Substitutions in an antibody Fv modelled against an Hpt domain

The target is an Hpt domain-containing protein from Mariprofundus sp. NF, possibly just one domain of it: MREGVVAGMDSGLTTSALLDDEKLASLFTMIRAPGKREQLICAFESSGSEHVEKLKLAVAQNDREAFFKRLHSLKGSAGTMALCGLVAICSLREDDEHPLTVSQMSTCAKVVEEVYQHSCSLLRDYQKSSVL

The starting binder is an antibody Fv: VH: EVQLQESGPSLVKPSQTLSLTCSVTGDSITRNGWSWIRKFPGNKLEYMGYISRRGGTYYHPSLKSRISITRDTSKNQHYLQLSSVTTEDTATYYCANLKLEYWGEGTLVTVSA VL: DIVLTQSPATLSVTPGDSVSLSCRASQSVEFLLHWYQQKSHESPRLLIKYVIALESGIPSRFSGSGSGTDFTLSINSVETEDFGMYFCQQATKNGVTFGGGTKLEIK

The predicted pose of the binder on its target:
Amino acid sequence: MREGVVAGMDSGLTTSALLDDEKLASLFTMIRAPGKREQLICAFESSGSEHVEKLKLAVAQNDREAFFKRLHSLKGSAGTMALCGLVAICSLREDDEHPLTVSQMSTCAKVVEEVYQHSCSLLRDYQKSSVL
Amino acid sequence: EVQLQESGPSLVKPSQTLSLTCSVTGDSITRNGWSWIRKFPGNKLEYMGYISRRGGTYYHPSLKSRISITRDTSKNQHYLQLSSVTTEDTATYYCANLKLEYWGEGTLVTVSA
Amino acid sequence: DIVLTQSPATLSVTPGDSVSLSCRASQSVEFLLHWYQQKSHESPRLLIKYVIALESGIPSRFSGSGSGTDFTLSINSVETEDFGMYFCQQATKNGVTFGGGTKLEIK
């Protein structure tokens, strides 16, 4: 739904928090082939779904190397699709003095999954509103 | 680097209109949305409202009858007006970007007879 | 309005201690919970977005956890520059609200 709806701040502010609409518009302006935009969204959904599942598995297995590998991969995919909220969450870091706990890794996987699902919905909403 | 600076009167009488300016340097104000927030004595923060990149506004329901947020793109400034002030409007007023990532220094406004 | 309740109101610690600050929402805010620091005579500074994401330039001794209605800001090995006020903030379809704050002070 677009700017004609003045229902309140939270739908517009929530979208801006998770999706950089200027960057996405630039990407879609460069894409001219029919159906290519659909292909990009589908590719993100497919690869992102796999990364989220592997991230949850890494937490369950207490596999820190796999955990950060999946965050990094998802960060790259999200960045390509202008999903600034997911990029921010996937930029989680630790250092030798302050390693993440298993509880913190579990929280991250849960937040990543929720934000990933919202991000996919936002990409689809954007596609519908920008059909021309 | 984007920088924000609030300016305006430090003392306003009850029933008057409080008018504040946020001056933005380092980027054009039409490229972002901009928020106003205030902090009451006692450290309570209240989100007041915003003006979007496209010029649309949102106001907190409790302020909606008294608040106006506008901008002047030629001066690279955005403005807060709050009418019919009372002593309960005494606060430090901040401007920030829409997502509240960058804040101005704040300006204390006292409403007193 | 969604009410954010922060506890404790004041936390007195010695540098080097590790601490946890609580923020509880009156209804679910999902992952849309953020943390700010405000030192005396300064503007609020964003620390953490979306429960867990550290803002650029924020030391890794800061971390966030929780979901839904219960959130925690943790500081491992408090440093002298960490003293000040801490606020949680949510932004959902129900508006934008801040918690009442926790003052972190030197013991």

Numbering is sequential along each chain, with no antibody scheme applied. All structures and outcomes here come from computational prediction, and none has been confirmed by experiment.

The site is mostly helical. The heavy chain lies against the target's N-terminal region, from the G8–G12 loop through L13 and S16 to the acidic pair D21 and E22, which form salt bridges with heavy-chain R53. Light-chain CDR-L3 also reaches that loop, while CDR-L1 and CDR-L2 cover a largely nonpolar surface including target A17, L18, G85, A88, I89, C108, V111 and V115, with E114 and H118 alongside. The light-chain framework adds contacts to target D95, H98, Q104 and K110. Each mutant is made from the working design, meaning the best so far, and compared with it.

1. Light-chain N94S shortens a polar CDR-L3 residue that has no steady contact with the target. Predicted engagement of the target persists essentially unchanged. The serine finds no partner either, and elsewhere light-chain F31 picks up target V111 while light-chain Y50 stops packing on A17. Exchanging small polar groups away from the contact surface probably matters little, and we keep the starting design.

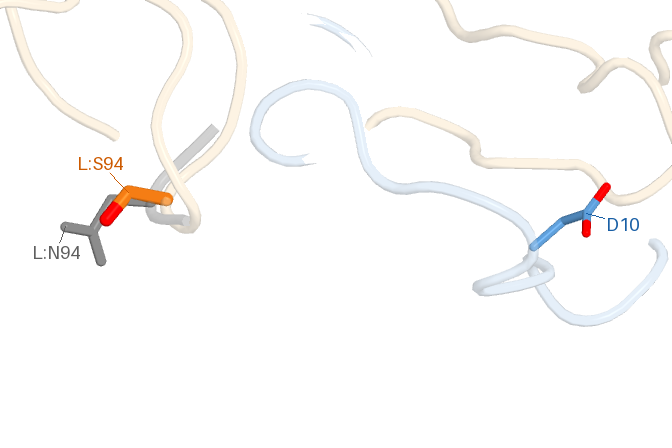
Light-chain N94S with target D10, the old side chain in gray, the new one in orange and the target in blue. Only one of the repeated predictions is pictured each time, with dashes for its possible hydrogen bonds; a bond that most other predictions lack is treated as absent in the text.

2. Heavy-chain Y58R replaces a CDR-H2 tyrosine that rests on target G8 and M9. The substitution is predicted to preserve affinity. The arginine only grazes target V6, M9 and D10, with no salt bridge to the aspartate. The ring's packing on this loop seems dispensable, but the charge brings no evident gain, so the tyrosine stays.

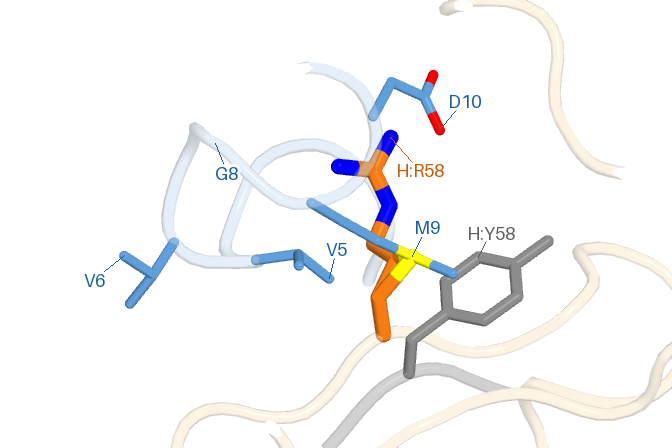
Heavy-chain Y58R with target V5, V6, G8, M9 and D10.

3. This mutant combines heavy-chain R54K/K99V with light-chain A91L. In CDR-H2, R54 brushes target D21; in CDR-H3, K99 hydrogen-bonds to the backbone of S16; and in CDR-L3, A91 only just reaches L13 and T14. What the combination does to modelled binding is improve it. V99 packs on target S16 and A17, L91 packs on L13, and K54 has no steady contact. Light-chain E30 loses its hydrogen bond to target H118, and light-chain Y50 its packing on A17. Better nonpolar cover of the L13–A17 stretch is a plausible explanation, though we cannot credit any one substitution. All three enter the working design.

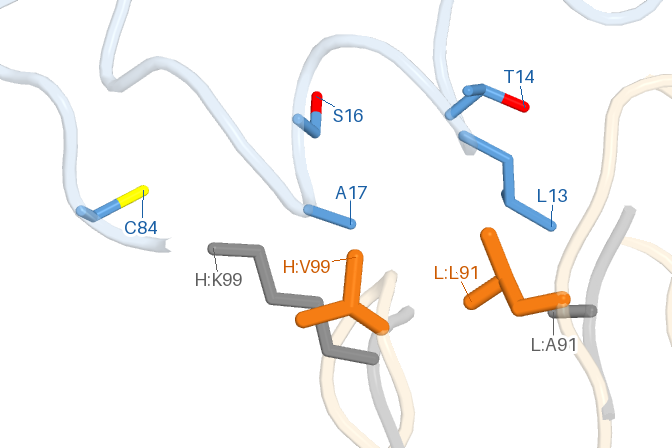
Heavy-chain K99V and light-chain A91L with target L13, T14, S16, A17 and C84.

4. Next is heavy-chain L98F with light-chain Y50A/L91Y. Both leucines pack on target L13, while Y50, in CDR-L2, hydrogen-bonds to the backbone of A17 and lies against L18, G85, A88 and I89. If you make these substitutions, predicted binding goes down sharply. The mutant has no reliable placement on the target, so there are no new contacts to read. Alanine may leave a hollow where the tyrosine was, and the new rings may crowd target L13, but these effects cannot be separated. None is carried forward.

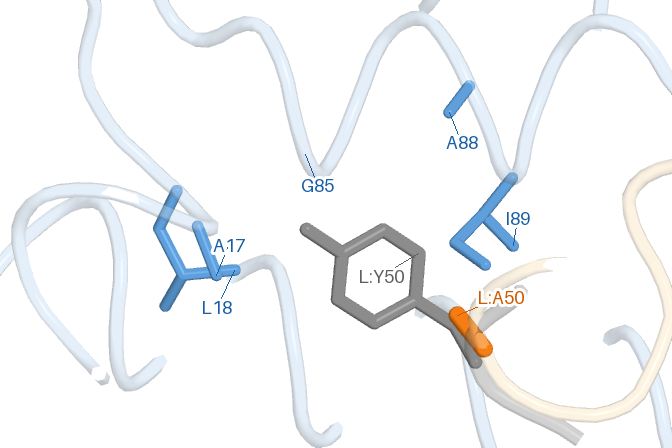
Light-chain Y50A with target A17, L18, G85, A88 and I89.

5. Light-chain Y50K changes only that tyrosine, with its bond to target A17 and its packing on L18, G85, A88 and I89. Predicted engagement wanes greatly, and the complex cannot be modelled with confidence. Lysine is long and can donate a hydrogen bond, but it probably substitutes poorly for a flat ring, and its charge would be costly to bury on this nonpolar patch. We retain the tyrosine.

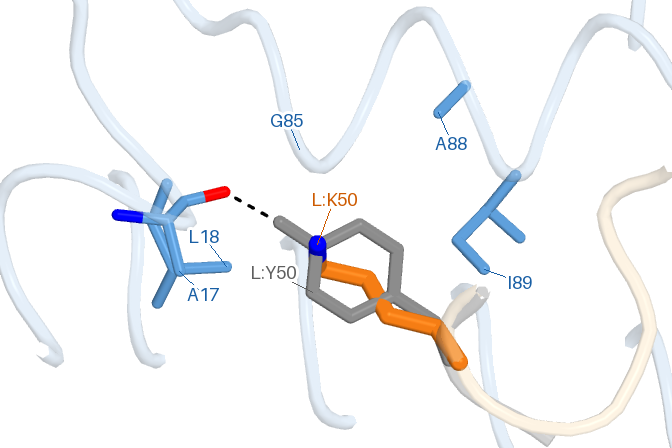
Light-chain Y50K with target A17, L18, G85, A88 and I89.

6. Light-chain Y50R puts arginine in the same place, where the tyrosine bridges target A17 and L18 to the G85–I89 helix. It is predicted to reduce affinity severely, and again no dependable binding mode emerges. The guanidinium group is planar, but it is also charged and strongly hydrated. Taken with the lysine, this suggests that the patch needs a neutral packing surface. The working design is unchanged.

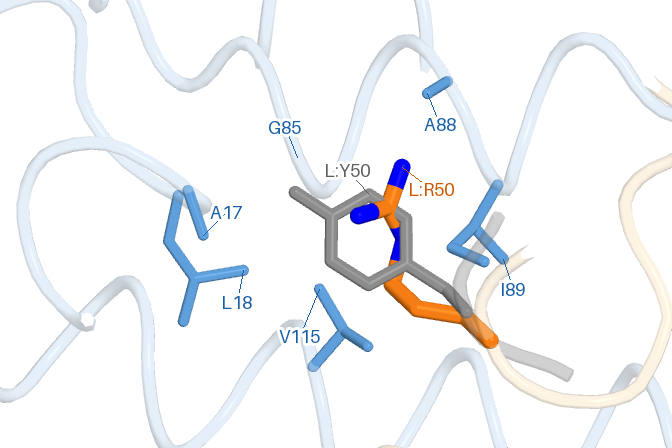
Light-chain Y50R with target A17, L18, G85, A88, I89 and V115.

7. Light-chain K93R alters a CDR-L3 lysine that, in the working design, only skims target D10 and T14. What it does to computed binding is essentially nothing. The arginine packs on target V6 and forms a main-chain hydrogen bond with M9. Contacts with this possibly flexible end of the target may be worth little, and the lysine stays.

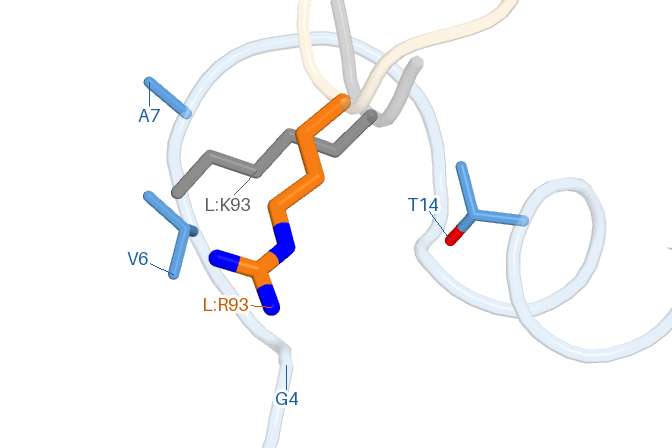
Light-chain K93R with target G4, V6, A7 and T14.

8. Light-chain I52K replaces the CDR-L2 isoleucine that sits against target I89, C108 and V111. Make this substitution and expected binding drops steeply, leaving no trustworthy arrangement of the partners. All of those target residues are nonpolar, so the likely trouble is losing a branched hydrophobic side chain while introducing a charge with nothing to pair it. We keep the isoleucine.

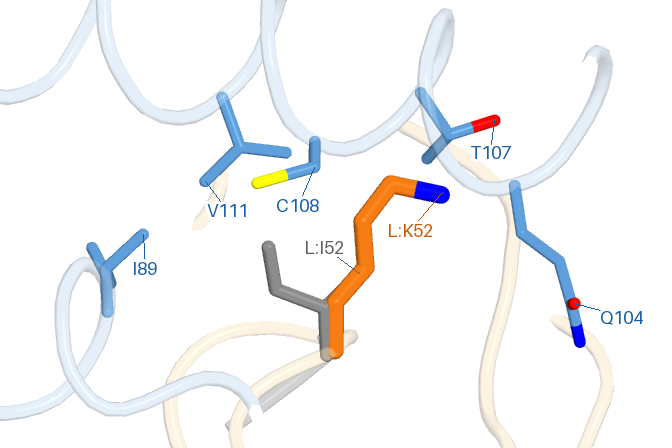
Light-chain I52K, laid onto the earlier design's pose, with target I89, Q104, T107, C108 and V111.

9. Here heavy-chain Y58N joins light-chain Y50K/V96T. Y58 by now has no steady target contact, Y50 holds its usual place over target A17, L18, G85, A88 and I89, and V96 in CDR-L3 lightly touches L13. Modelled engagement wanes markedly. N58 packs on target M9, and T96 grazes M9 and L13. K50 keeps the backbone bond to A17 and the packing on G85 and I89, but gives up L18 and A88. Since Y50K is so damaging alone, it could account for the loss, and it appears that the hydrogen bond cannot make up for the ring. The mutant is set aside.

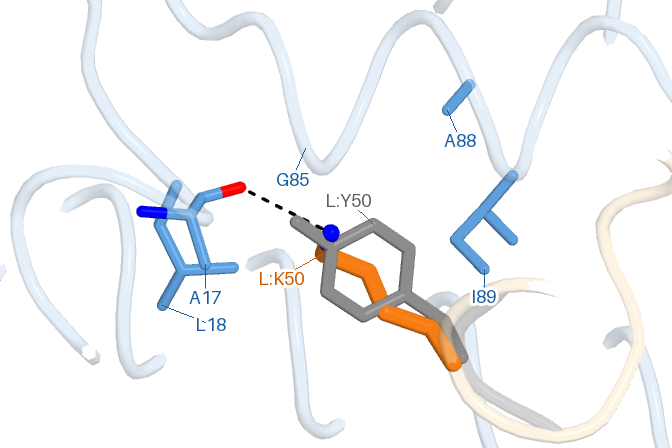
Light-chain Y50K, in the combined mutant, with target A17, L18, G85, A88 and I89.

10. Heavy-chain L98Q puts a polar amide in place of the CDR-H3 leucine that packs on target L13. Affinity is predicted to be preserved. Glutamine still packs on L13, while light-chain I52 loses touch with target V111. Its methylene groups presumably supply enough surface at a position that tolerates some polarity. With nothing gained, leucine remains.

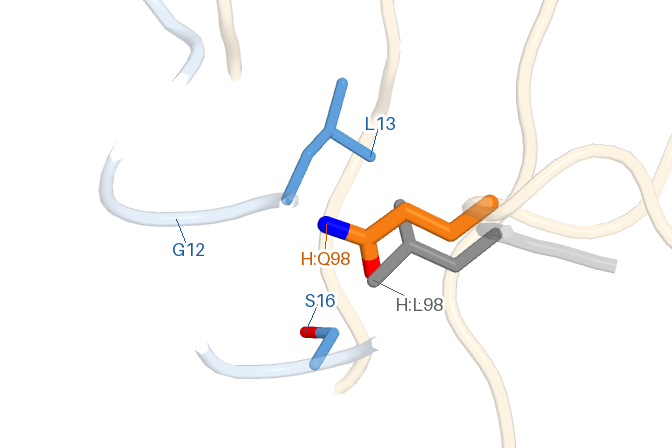
Heavy-chain L98Q with target G12, L13 and S16.

11. Heavy-chain Y58N now appears alone, replacing a tyrosine with no persistent hold on the target. It does next to nothing to predicted binding. The asparagine packs on target G8 and M9 and hydrogen-bonds to their backbone, but such bonds on an exposed loop may merely replace bonds to water. Tyrosine, arginine and asparagine all seem acceptable here, which also makes Y58N an unlikely cause of the loss in mutant 9. It is not adopted.

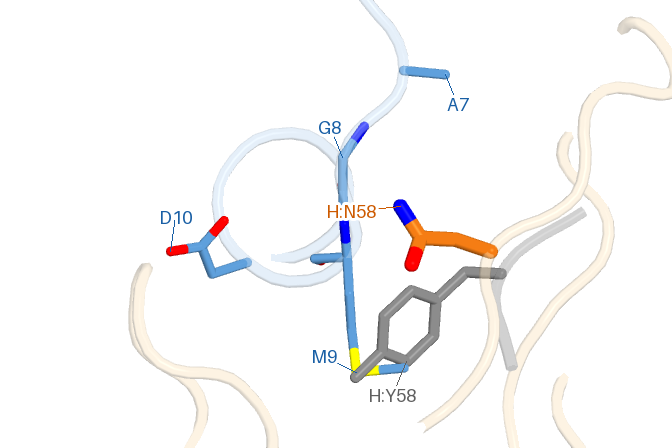
Heavy-chain Y58N with target A7, G8, M9 and D10.

12. Light-chain F31N removes a CDR-L1 ring that packs on target L18, E114, V115 and H118. If you make it, computed binding goes up. The asparagine hydrogen-bonds to target E114 and packs on V111. Nearby, light-chain V51 gains contact with V111, and light-chain I52 trades V111 for T107. An amide probably suits the glutamate better than a phenyl ring does, and the smaller residue may let CDR-L2 settle against this helix. N31 joins the working design.

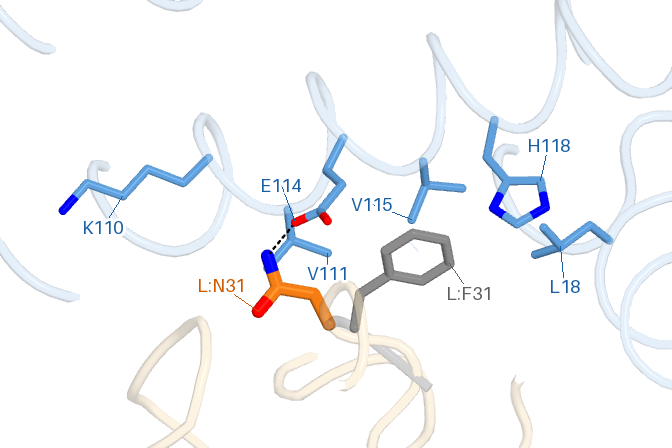
Light-chain F31N with target L18, K110, V111, E114, V115 and H118.

13. Light-chain G95Y adds a large side chain to a CDR-L3 glycine that has only glancing contact with target D10. Predicted engagement intensifies. The tyrosine itself makes no steady target contact, but heavy-chain K54 now hydrogen-bonds to the backbone of target G8, packs on D10 and bonds to D10 through its own backbone. The effect looks indirect, perhaps through a stiffer CDR-L3, although the contacts do not show how it arises. Y95 is carried forward.

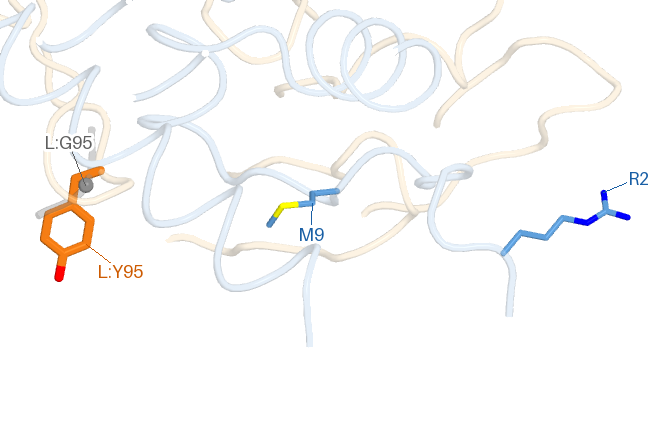
Light-chain G95Y with target R2 and M9.

14. This mutant pairs heavy-chain L98Y with light-chain N31M/V51F. L98 packs on target L13, N31 bonds to E114 and touches V111, and V51 also lies on V111. The combination is predicted to reduce affinity greatly. The binder shifts on the target, with Y98 now on S16, M31 on V115, and F51 on T107 and V111. The bond to E114 is gone, as are the hydrogen bonds from heavy-chain K54 to G8 and D10 and the packing of light-chain L32 on L18. Added bulk may push the Fv out of register, but no single substitution can be blamed, and we keep none.

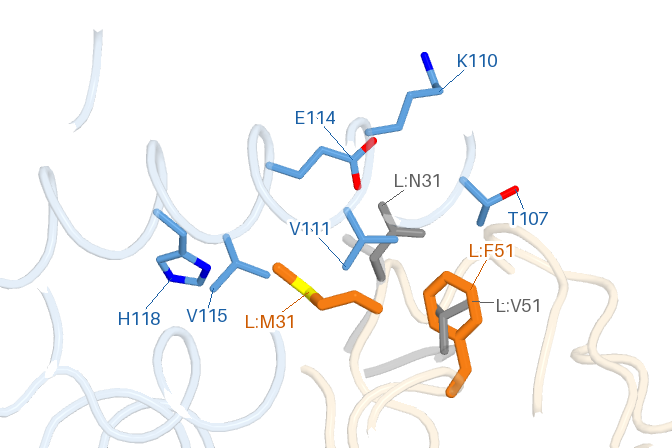
Light-chain N31M/V51F with target T107, K110, V111, E114, V115 and H118.

The best design overall is mutant 13, carrying heavy-chain R54K/K99V and light-chain F31N/A91L/G95Y. It has a confidently modelled interface and is predicted to bind far better than the starting Fv: VH: EVQLQESGPSLVKPSQTLSLTCSVTGDSITRNGWSWIRKFPGNKLEYMGYISRKGGTYYHPSLKSRISITRDTSKNQHYLQLSSVTTEDTATYYCANLVLEYWGEGTLVTVSA VL: DIVLTQSPATLSVTPGDSVSLSCRASQSVENLLHWYQQKSHESPRLLIKYVIALESGIPSRFSGSGSGTDFTLSINSVETEDFGMYFCQQLTKNYVTFGGGTKLEIK

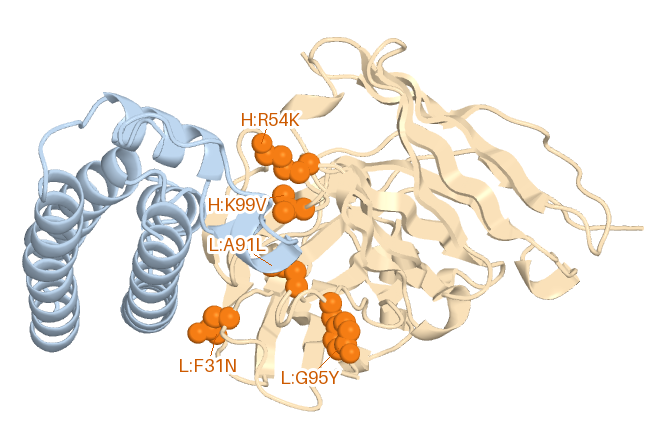
The whole final complex, with the target in pale blue, the binder in pale orange and side chains that differ from the start as orange spheres.

The predictions favor a binder anchored by CDR-L2 on the target's nonpolar helical surface. That means tyrosine at light-chain 50, covering target L18, G85, A88 and I89 and bonding to the A17 backbone, and a branched hydrophobic residue at light-chain 52, near C108. Beside them, the small neutral amide of light-chain N31 is preferred to phenylalanine against target E114. Over target L13–A17, the favored design has aliphatic residues at light-chain 91 and heavy-chain 99, although these arrive together with heavy-chain K54 and are never tested singly. Tyrosine at light-chain 95 appears to help indirectly, accompanied by K54's contacts with target G8 and D10. The salt bridges from heavy-chain R53 to target D21 and E22 are present at both start and finish, but their worth is untested.

Heavy-chain 58 and light-chain 93 and 94 accept the substitutions tried without gain, as heavy-chain 98 accepts glutamine. The clearest thing to avoid is a positive charge at light-chain 50 or 52. Combinations that put aromatic bulk at heavy-chain 98 and light-chain 51 or 91 also fare poorly in the models, though those substitutions are never seen in isolation.